Side chains at the interface of a minibinder and a DarT domain-containing protein

We start with a 94-residue minibinder that lays its helices and strands against a surface made mostly of loops. That surface belongs to our target, a DarT domain-containing protein from Alphaproteobacteria.

The target sequence: MARHWLVFRLPAGAVVGLSAAFIDAHIQRWVGNLDSRFFPHRRLWPDLLFHHAPLENAVRIINSGQLLSRNASNGLRGRDVAAGGVIDNRDRAHNFVRLYFRPRTPTQFNIEGIRRPADCRYENGHAPVLVMFVLDARSILSMPNVRFSNINMQLNAARDGDDEAFFNELDFAKIYHEGAYTDASIKDHRCAEVLCPSPLPLAQHLRGIICRSEAERETLAYQAGVAIAPYRDRVFASDDLKVFDKNFPFANRVSASNEGVSFTLNPRYDGQNIQVQVRITRPDGQVVFEITYPDMPALTNTGGSWITRTPLADGSYIVSLTIDGHLAYQAAHYVGEVLF

The starting binder: SALELAQVLSDVDLQRAFKRFARRKGIRFKLNFSRTALAERIFLDAEDRRGRRIVLRYDFESDDDDGSGNDRFDIELSGDEAFLEDLLDDFAND

Predicted structure:
Amino acid sequence: MARHWLVFRLPAGAVVGLSAAFIDAHIQRWVGNLDSRFFPHRRLWPDLLFHHAPLENAVRIINSGQLLSRNASNGLRGRDVAAGGVIDNRDRAHNFVRLYFRPRTPTQFNIEGIRRPADCRYENGHAPVLVMFVLDARSILSMPNVRFSNINMQLNAARDGDDEAFFNELDFAKIYHEGAYTDASIKDHRCAEVLCPSPLPLAQHLRGIICRSEAERETLAYQAGVAIAPYRDRVFASDDLKVFDKNFPFANRVSASNEGVSFTLNPRYDGQNIQVQVRITRPDGQVVFEITYPDMPALTNTGGSWITRTPLADGSYIVSLTIDGHLAYQAAHYVGEVLF
Amino acid sequence: SALELAQVLSDVDLQRAFKRFARRKGIRFKLNFSRTALAERIFLDAEDRRGRRIVLRYDFESDDDDGSGNDRFDIELSGDEAFLEDLLDDFAND
Repeated sequence: MARHWLVFRLPAGAVVGLSAAFIDAHIQRWVGNLDSRFFPHRRLWPDLLFHHAPLENAVRIINSGQLLSRNASNGLRGRDVAAGGVIDNRDRAHNFVRLYFRPRTPTQFNIEGIRRPADCRYENGHAPVLVMFVLDARSILSMPNVRFSNINMQLNAARDGDDEAFFNELDFAKIYHEGAYTDASIKDHRCAEVLCPSPLPLAQHLRGIICRSEAERETLAYQAGVAIAPYRDRVFASDDLKVFDKNFPFANRVSASNEGVSFTLNPRYDGQNIQVQVRITRPDGQVVFEITYPDMPALTNTGGSWITRTPLADGSYIVSLTIDGHLAYQAAHYVGEVLF
Repeated sequence: SALELAQVLSDVDLQRAFKRFARRKGIRFKLNFSRTALAERIFLDAEDRRGRRIVLRYDFESDDDDGSGNDRFDIELSGDEAFLEDLLDDFAND
């Protein structure tokens, strides 16, 4: 038998990824073009891709070590559900893992943070704690069978493609645009996507996991448990990439001691007071202390911490904060002497 | 330019930095900012100690997220354009 020559050739219809030279040229071009006096952080974006997820979904991603398409996450397997009918582009996009070329897309803006009903675009449509997965553009764009959209795939005018010619049609000046709009099309281009086959493993592609604060990093690690271990040194609370809008309240830092719980908060963009509940439990679920501040400012007058004073014996606790009725923080704390 | 100032003021971190900078320079100002999923409005009225003044308005409104519907935007600057450019140059170097 011949040496199985046919086994080494690509199947008919396989789509080869973008070449390394093409990807490098794109990255170098846009790093240079994004050098600006007020928005220099954008120079970090061209070699990255972005996936934001609510805390619950972020924990699932960490536990599985992979990103799934919407249909794979729901147990759907690309079944034809229309008898002789048409499946639109939005439904097809649900078979892919969807990544953005930039953080702070309109889709992220619409859901990021703890919101009151008047702040929600859609009923109950918010992610009180949002997590950003930052992925390597070079390794993903060079994969076979990856597609790109020019604008938000929800739009009738959206087009997608899979080759260098189509990639060059993407308007990266609008995709990487920062600040106030003067062209109505900018918001749609900010939602341009990379569509990846599902599943997309973290091990080969993850550059970092970004939270808005140290407190939210602790919450993610607590809820992920032992599954966070492979990623622990790549979970950041960093502003370097400017991945969050930060318009709504969140826990910034939380600490516990024998005197109680100290915390700092990020304010609402409009400075309104917020409701905060502090809850302290033992690991077995026994409530040790709980208080609700029904209408407090996020910031102290002095720039320091808020303090919930309650004596805590040495031992292990779970500290939880809610803001405006939504979970903002949950993590384990040990109160007592650290021996090393 | 007026657009550049609107871009600074639409970013939460730069807006906070601009307010601190303006106070240090003795610039009196009123800033109104609002943002929803469909609209963004910026109003800045600023005056330095020498009486140079600018007023910036930026309004953006979208009728529909699903398409290229009737989006509307407007940007207006009145006052001393030299003051605006000095202000932006000084802020950028701060």

The binder's first and third helices gather around the target's Arg37 and Phe38, its strands meet the target loop around Tyr181, and its second helix reaches the target's Lys242. Every structure and effect here comes from a structural model, so each is a plausible prediction that nobody has measured. We compare each variant with the reference, the best design so far, and mutations are always in the binder.

We begin with Arg16 to Lys, in the second helix, where the arginine grazes the target's Asn266 and Pro267. Predicted affinity holds level, and the reference stays. The lysine finds no lasting partner, which suggests there is little here to lose.

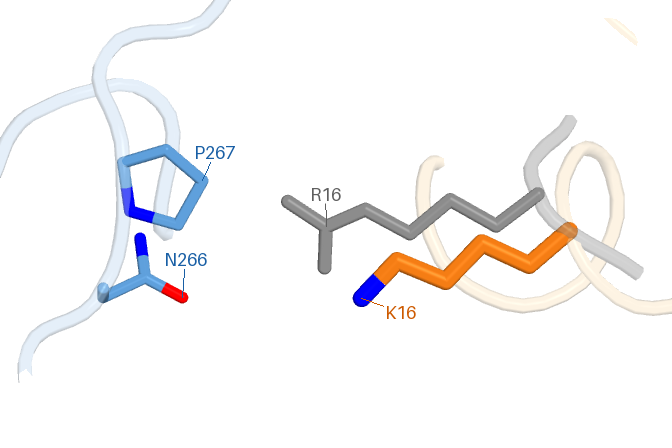
Arg16 to Lys beside target Asn266 and Pro267, with the old side chain gray, the new one orange and target residues blue. In every panel, a dashed line is a polar contact in that particular model; a bond that most other predictions lack is treated as absent in the text.

Next we pair Tyr58 to Pro with Phe73 to Tyr, both in strands. Tyr58 rests on the target's Ala180 and Tyr181 and hydrogen-bonds to the latter's backbone, while Phe73 touches target Thr182. Predicted affinity falls sharply, and the model cannot place the binder reliably. Proline probably disrupts the strand as well as removing the ring, though the pair leaves the blame unassigned.

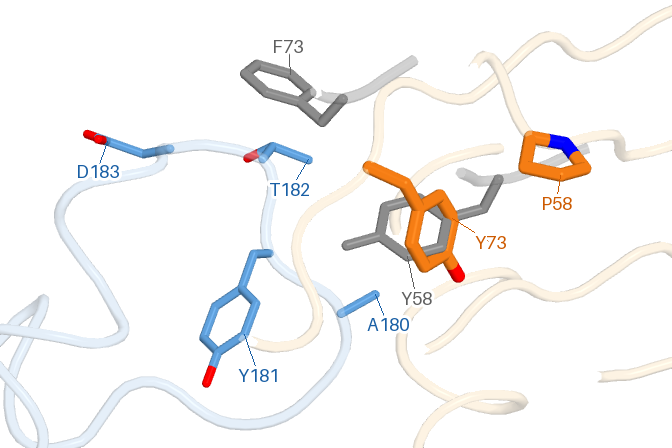
Tyr58 to Pro and Phe73 to Tyr, laid onto the earlier pose, near target residues Ala180 to Asp183.

Now take Asp13 to Glu, in the second helix, where the aspartate forms a salt bridge with target Lys242. Predicted affinity rises, and this becomes the reference. Glutamate keeps that bridge and also pairs with and lies against target Lys246. Its extra reach seems to outweigh coming close to the target's negative Asp239.

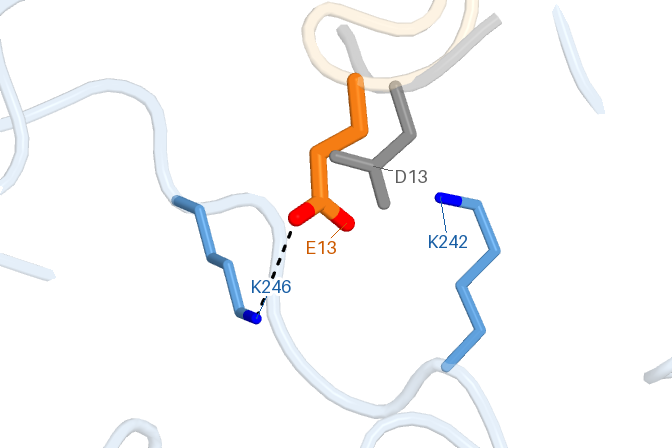
Asp13 to Glu with target Lys242 and Lys246.

Phe73 to Ile replaces the ring on target Thr182 with a branched side chain. There is little change in predicted affinity, so we keep phenylalanine. Isoleucine touches the target's Tyr181, Thr182 and Ala184, so another hydrophobic group can apparently do this job.

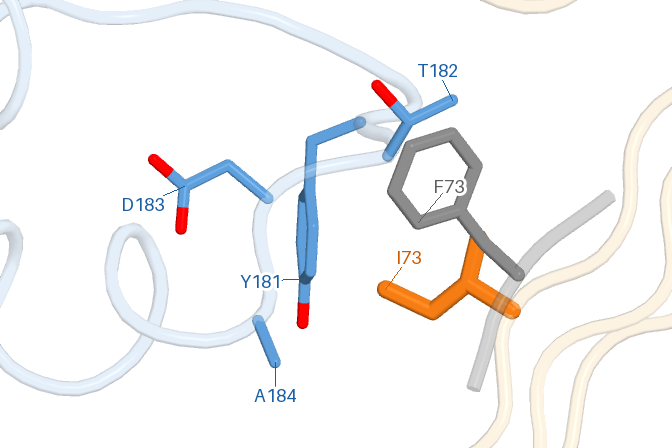
Phe73 to Ile with target residues Tyr181 to Ala184.

Another variant combines Arg16 to Pro with Glu40 to Leu. Arg16 now leans on target Pro267, and Glu40, in the second strand, brushes target Ala180. Predicted affinity falls, and neither mutation is kept. Neither new residue holds a contact, and binder Asp11 loses its bridge to target Lys242. Since lysine is tolerated at position 16, proline may be distorting the helix, but the leucine could also contribute.

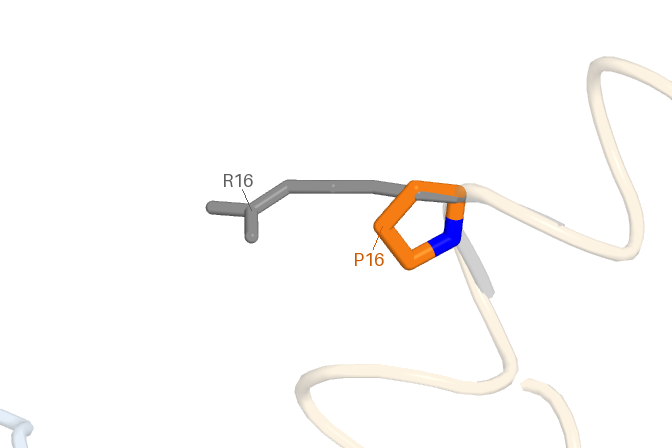
Arg16 to Pro, with the old binder laid onto the new pose.

Consider Phe33 to Tyr together with Phe60 to Tyr. These strand residues lie against the target's Tyr269 and Tyr181, respectively. The pair raises predicted affinity, and both enter the reference. The rings keep their partners, while binder Gln7 and Ser10 gain hydrogen bonds to the backbone of target Ala180. A small shift in seating may be responsible, although we cannot credit either hydroxyl alone.

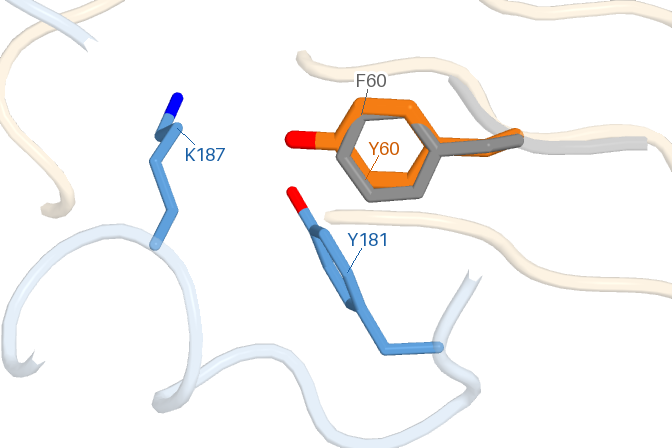
Phe60 to Tyr with target Tyr181 and Lys187.

With Tyr58 to Asn, we return to the ring that covers target Ala180 and Tyr181. Predicted affinity drops steeply, and tyrosine stays. No trustworthy bound arrangement emerges. This time the mutation stands alone, so we can infer that the interface depends on tyrosine's bulk, its hydrogen bond, or both.

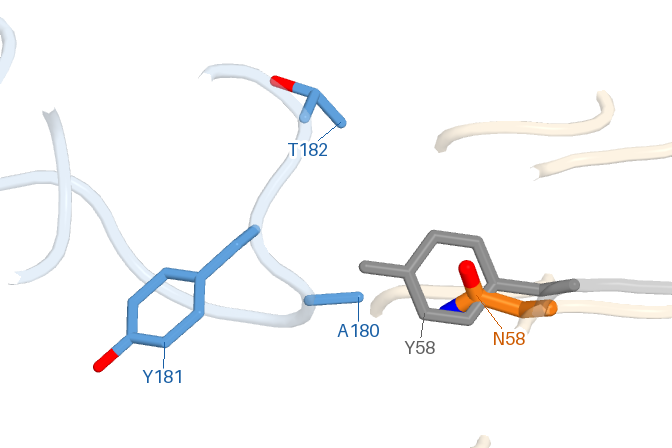
Tyr58 to Asn with target Ala180, Tyr181 and Thr182.

Val8 to Glu comes with Asp65 to Asn. Val8, in the first helix, touches target Phe38, and the loop residue Asp65 forms a salt bridge with target Arg121. We see a large fall in predicted affinity and keep neither. Asn65 trades the bridge for hydrogen bonds to the target's Asn110 and Pro106 backbone, while Glu8 still meets Phe38. Losing a charge pair could be costly, as could pressing a carboxylate against a hydrophobic ring.

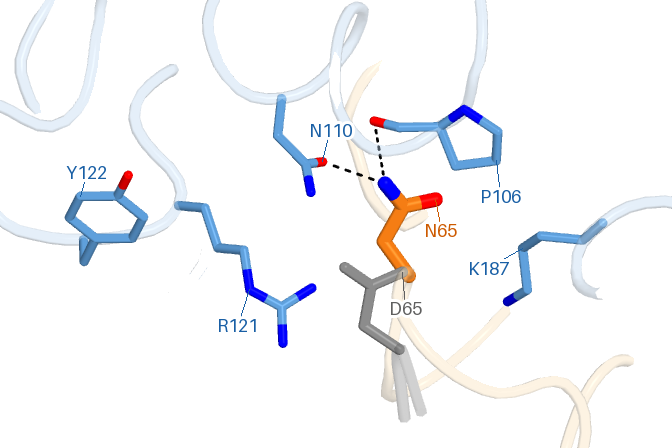
Asp65 to Asn among target Pro106, Asn110, Arg121, Tyr122 and Lys187.

Ser10 to Asp alters a first-helix residue that hydrogen-bonds to the backbone of target Ala180. Predicted affinity is about the same, and serine remains. Aspartate touches that alanine without the bond, so the bond appears dispensable.

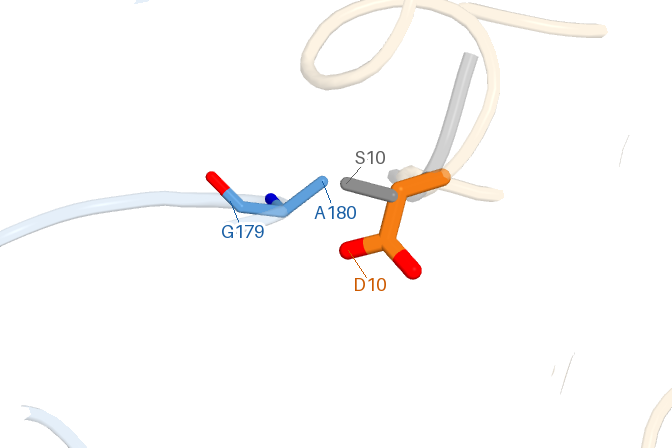
Ser10 to Asp with target Gly179 and Ala180.

In the second helix, Leu14 to Asn puts a polar group where leucine lies against target Phe39. Predicted affinity goes up, giving us a new reference. Asparagine only skims that ring, but binder Ser10 now meets target Gly179, and binder Arg16 hydrogen-bonds to target Asn266. Meanwhile, binder Glu13 loses its bridge to target Lys242. Perhaps the helix settles differently; the local contacts do not explain the gain.

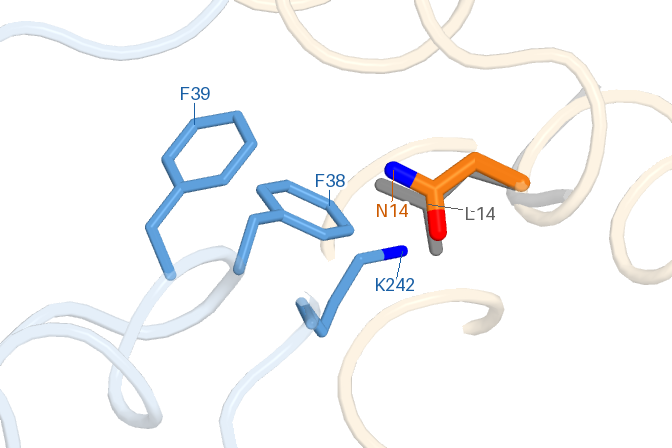
Leu14 to Asn with target Phe38, Phe39 and Lys242.

Leu88 to Trp enlarges a third-helix side chain that rests on target Phe38. This lowers predicted affinity, so leucine stays. Tryptophan still touches the ring, but binder Glu4 loses both its contact there and its bridge to target Arg37. The added bulk probably displaces its neighbors.

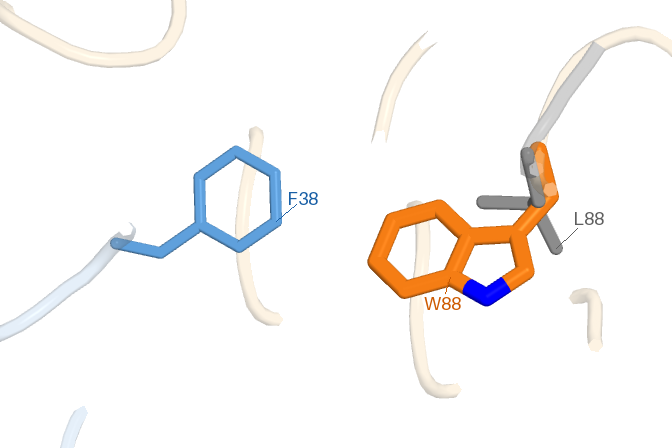
Leu88 to Trp beside target Phe38, with the old binder laid onto the new pose.

Now we combine Glu13 to Ile with Glu85 to Asp. Glu13 pairs with target Lys246, and Glu85, in the third helix, with target Arg37. Predicted affinity falls a long way, and both glutamates stay. Isoleucine touches the lysine but offers no charge, and the shorter aspartate has no stable contact. The missing salt bridges are the likely cause, in unknown shares.

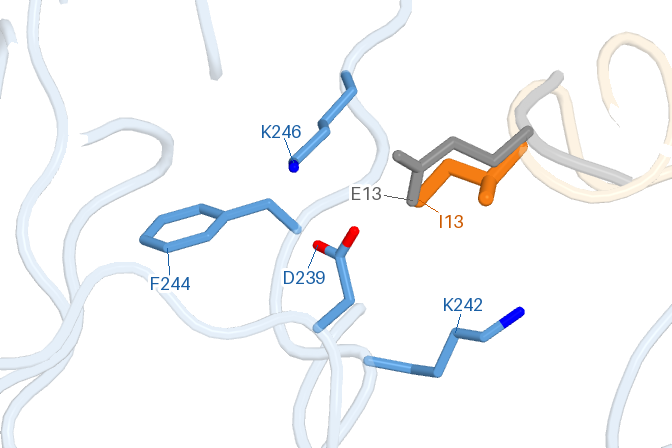
Glu13 to Ile among target Asp239, Lys242, Phe244 and Lys246.

In the first helix, Leu3 to Gly accompanies Glu4 to Lys. Leu3 lightly touches target Ala180 and Thr182, while Glu4 bridges to target Arg37 and lies against Phe38 beside it. The fall in predicted affinity is large, and the reference stands. Both new residules make only glancing contact. Lysine may be repelled by the arginine, and glycine may loosen the helix, but we cannot separate these effects.

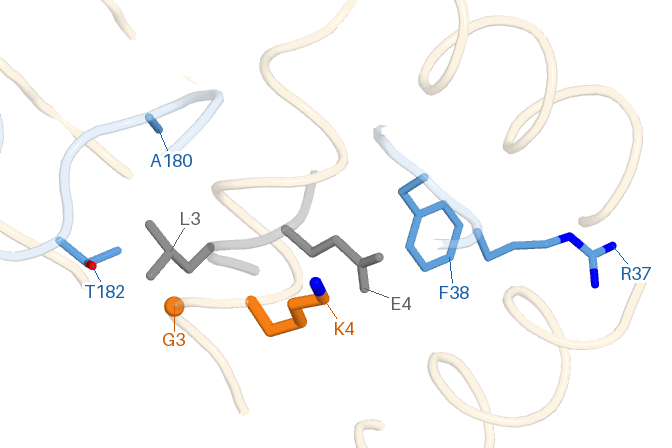
Leu3 to Gly and Glu4 to Lys with target Arg37, Phe38, Ala180 and Thr182.

Gln7 to Glu, in the first helix, is paired with Phe73 to Ile. Gln7 touches the target's Phe39, Gly179 and Ala180 and hydrogen-bonds to its His177 and Glu178 backbone. Phe73 now spans target Tyr181 to Ala184. Predicted affinity hardly moves, and neither is adopted. Glu7 retains target Phe39 and His177, and Ile73 keeps most of the ring's partners, which may be enough.

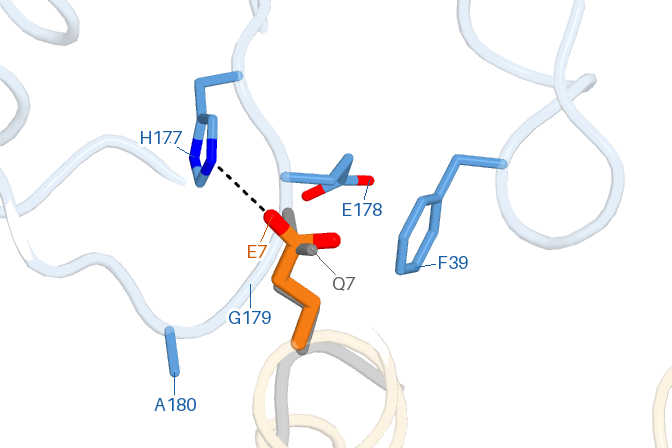
Gln7 to Glu with target Phe39 and residues His177 to Ala180.

Val12 to Ile comes with Ser34 to Phe. Val12, in the second helix, sits against target Lys246 and Asn247, while Ser34, in the first strand, just reaches target Tyr269. Predicted affinity is essentially unchanged, and we keep the reference. Ile12 meets target Lys246 and Tyr269, and Phe34 remains at the margin, so the extra bulk seems to add little.

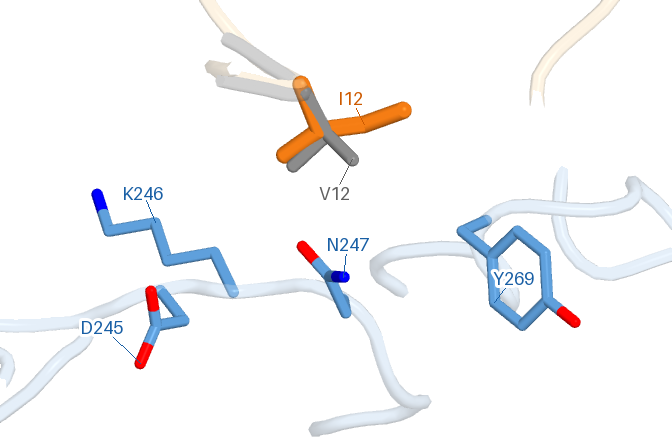
Val12 to Ile with target Asp245, Lys246, Asn247 and Tyr269.

The best design of the series therefore carries Asp13 to Glu, Leu14 to Asn, Phe33 to Tyr and Phe60 to Tyr. Its predicted affinity is far above that of the start, and its interface is modelled with confidence.

Its sequence: SALELAQVLSDVENQRAFKRFARRKGIRFKLNYSRTALAERIFLDAEDRRGRRIVLRYDYESDDDDGSGNDRFDIELSGDEAFLEDLLDDFAND

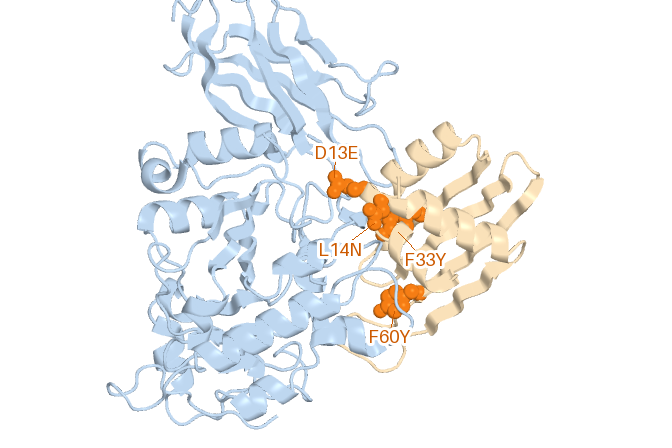
The final complex, with the target pale blue, the binder pale orange and side chains that differ from the start as orange spheres.

So what does this target want from a binder? The predictions favor tyrosine at binder position 58, against the target's Ala180 and Tyr181, supported by phenylalanine or isoleucine at position 73. Around target Phe38, they favor hydrophobic side chains of moderate size, such as the binder's Val8 and Leu88.

They also favor acids facing the target's positive residues. Binder Glu13, long enough to reach target Lys246, is the clearest case. Binder Glu4 and Glu85 at target Arg37, and binder Asp65 at target Arg121, look useful too, though that evidence comes from paired mutations. Asparagine is preferred over leucine at position 14, and tyrosines at 33 and 60 are favored as a pair, with Tyr60 hydrogen-bonding to target Lys187 in the final model.

Binder positions 7, 10, 12 and 34 tolerate the substitutions tried. On these predictions, we should avoid replacing Tyr58 with a small residue or crowding target Phe38, and be wary of removing or reversing those acidic charges, adding charge at position 8, or putting proline or glycine into helices and strands.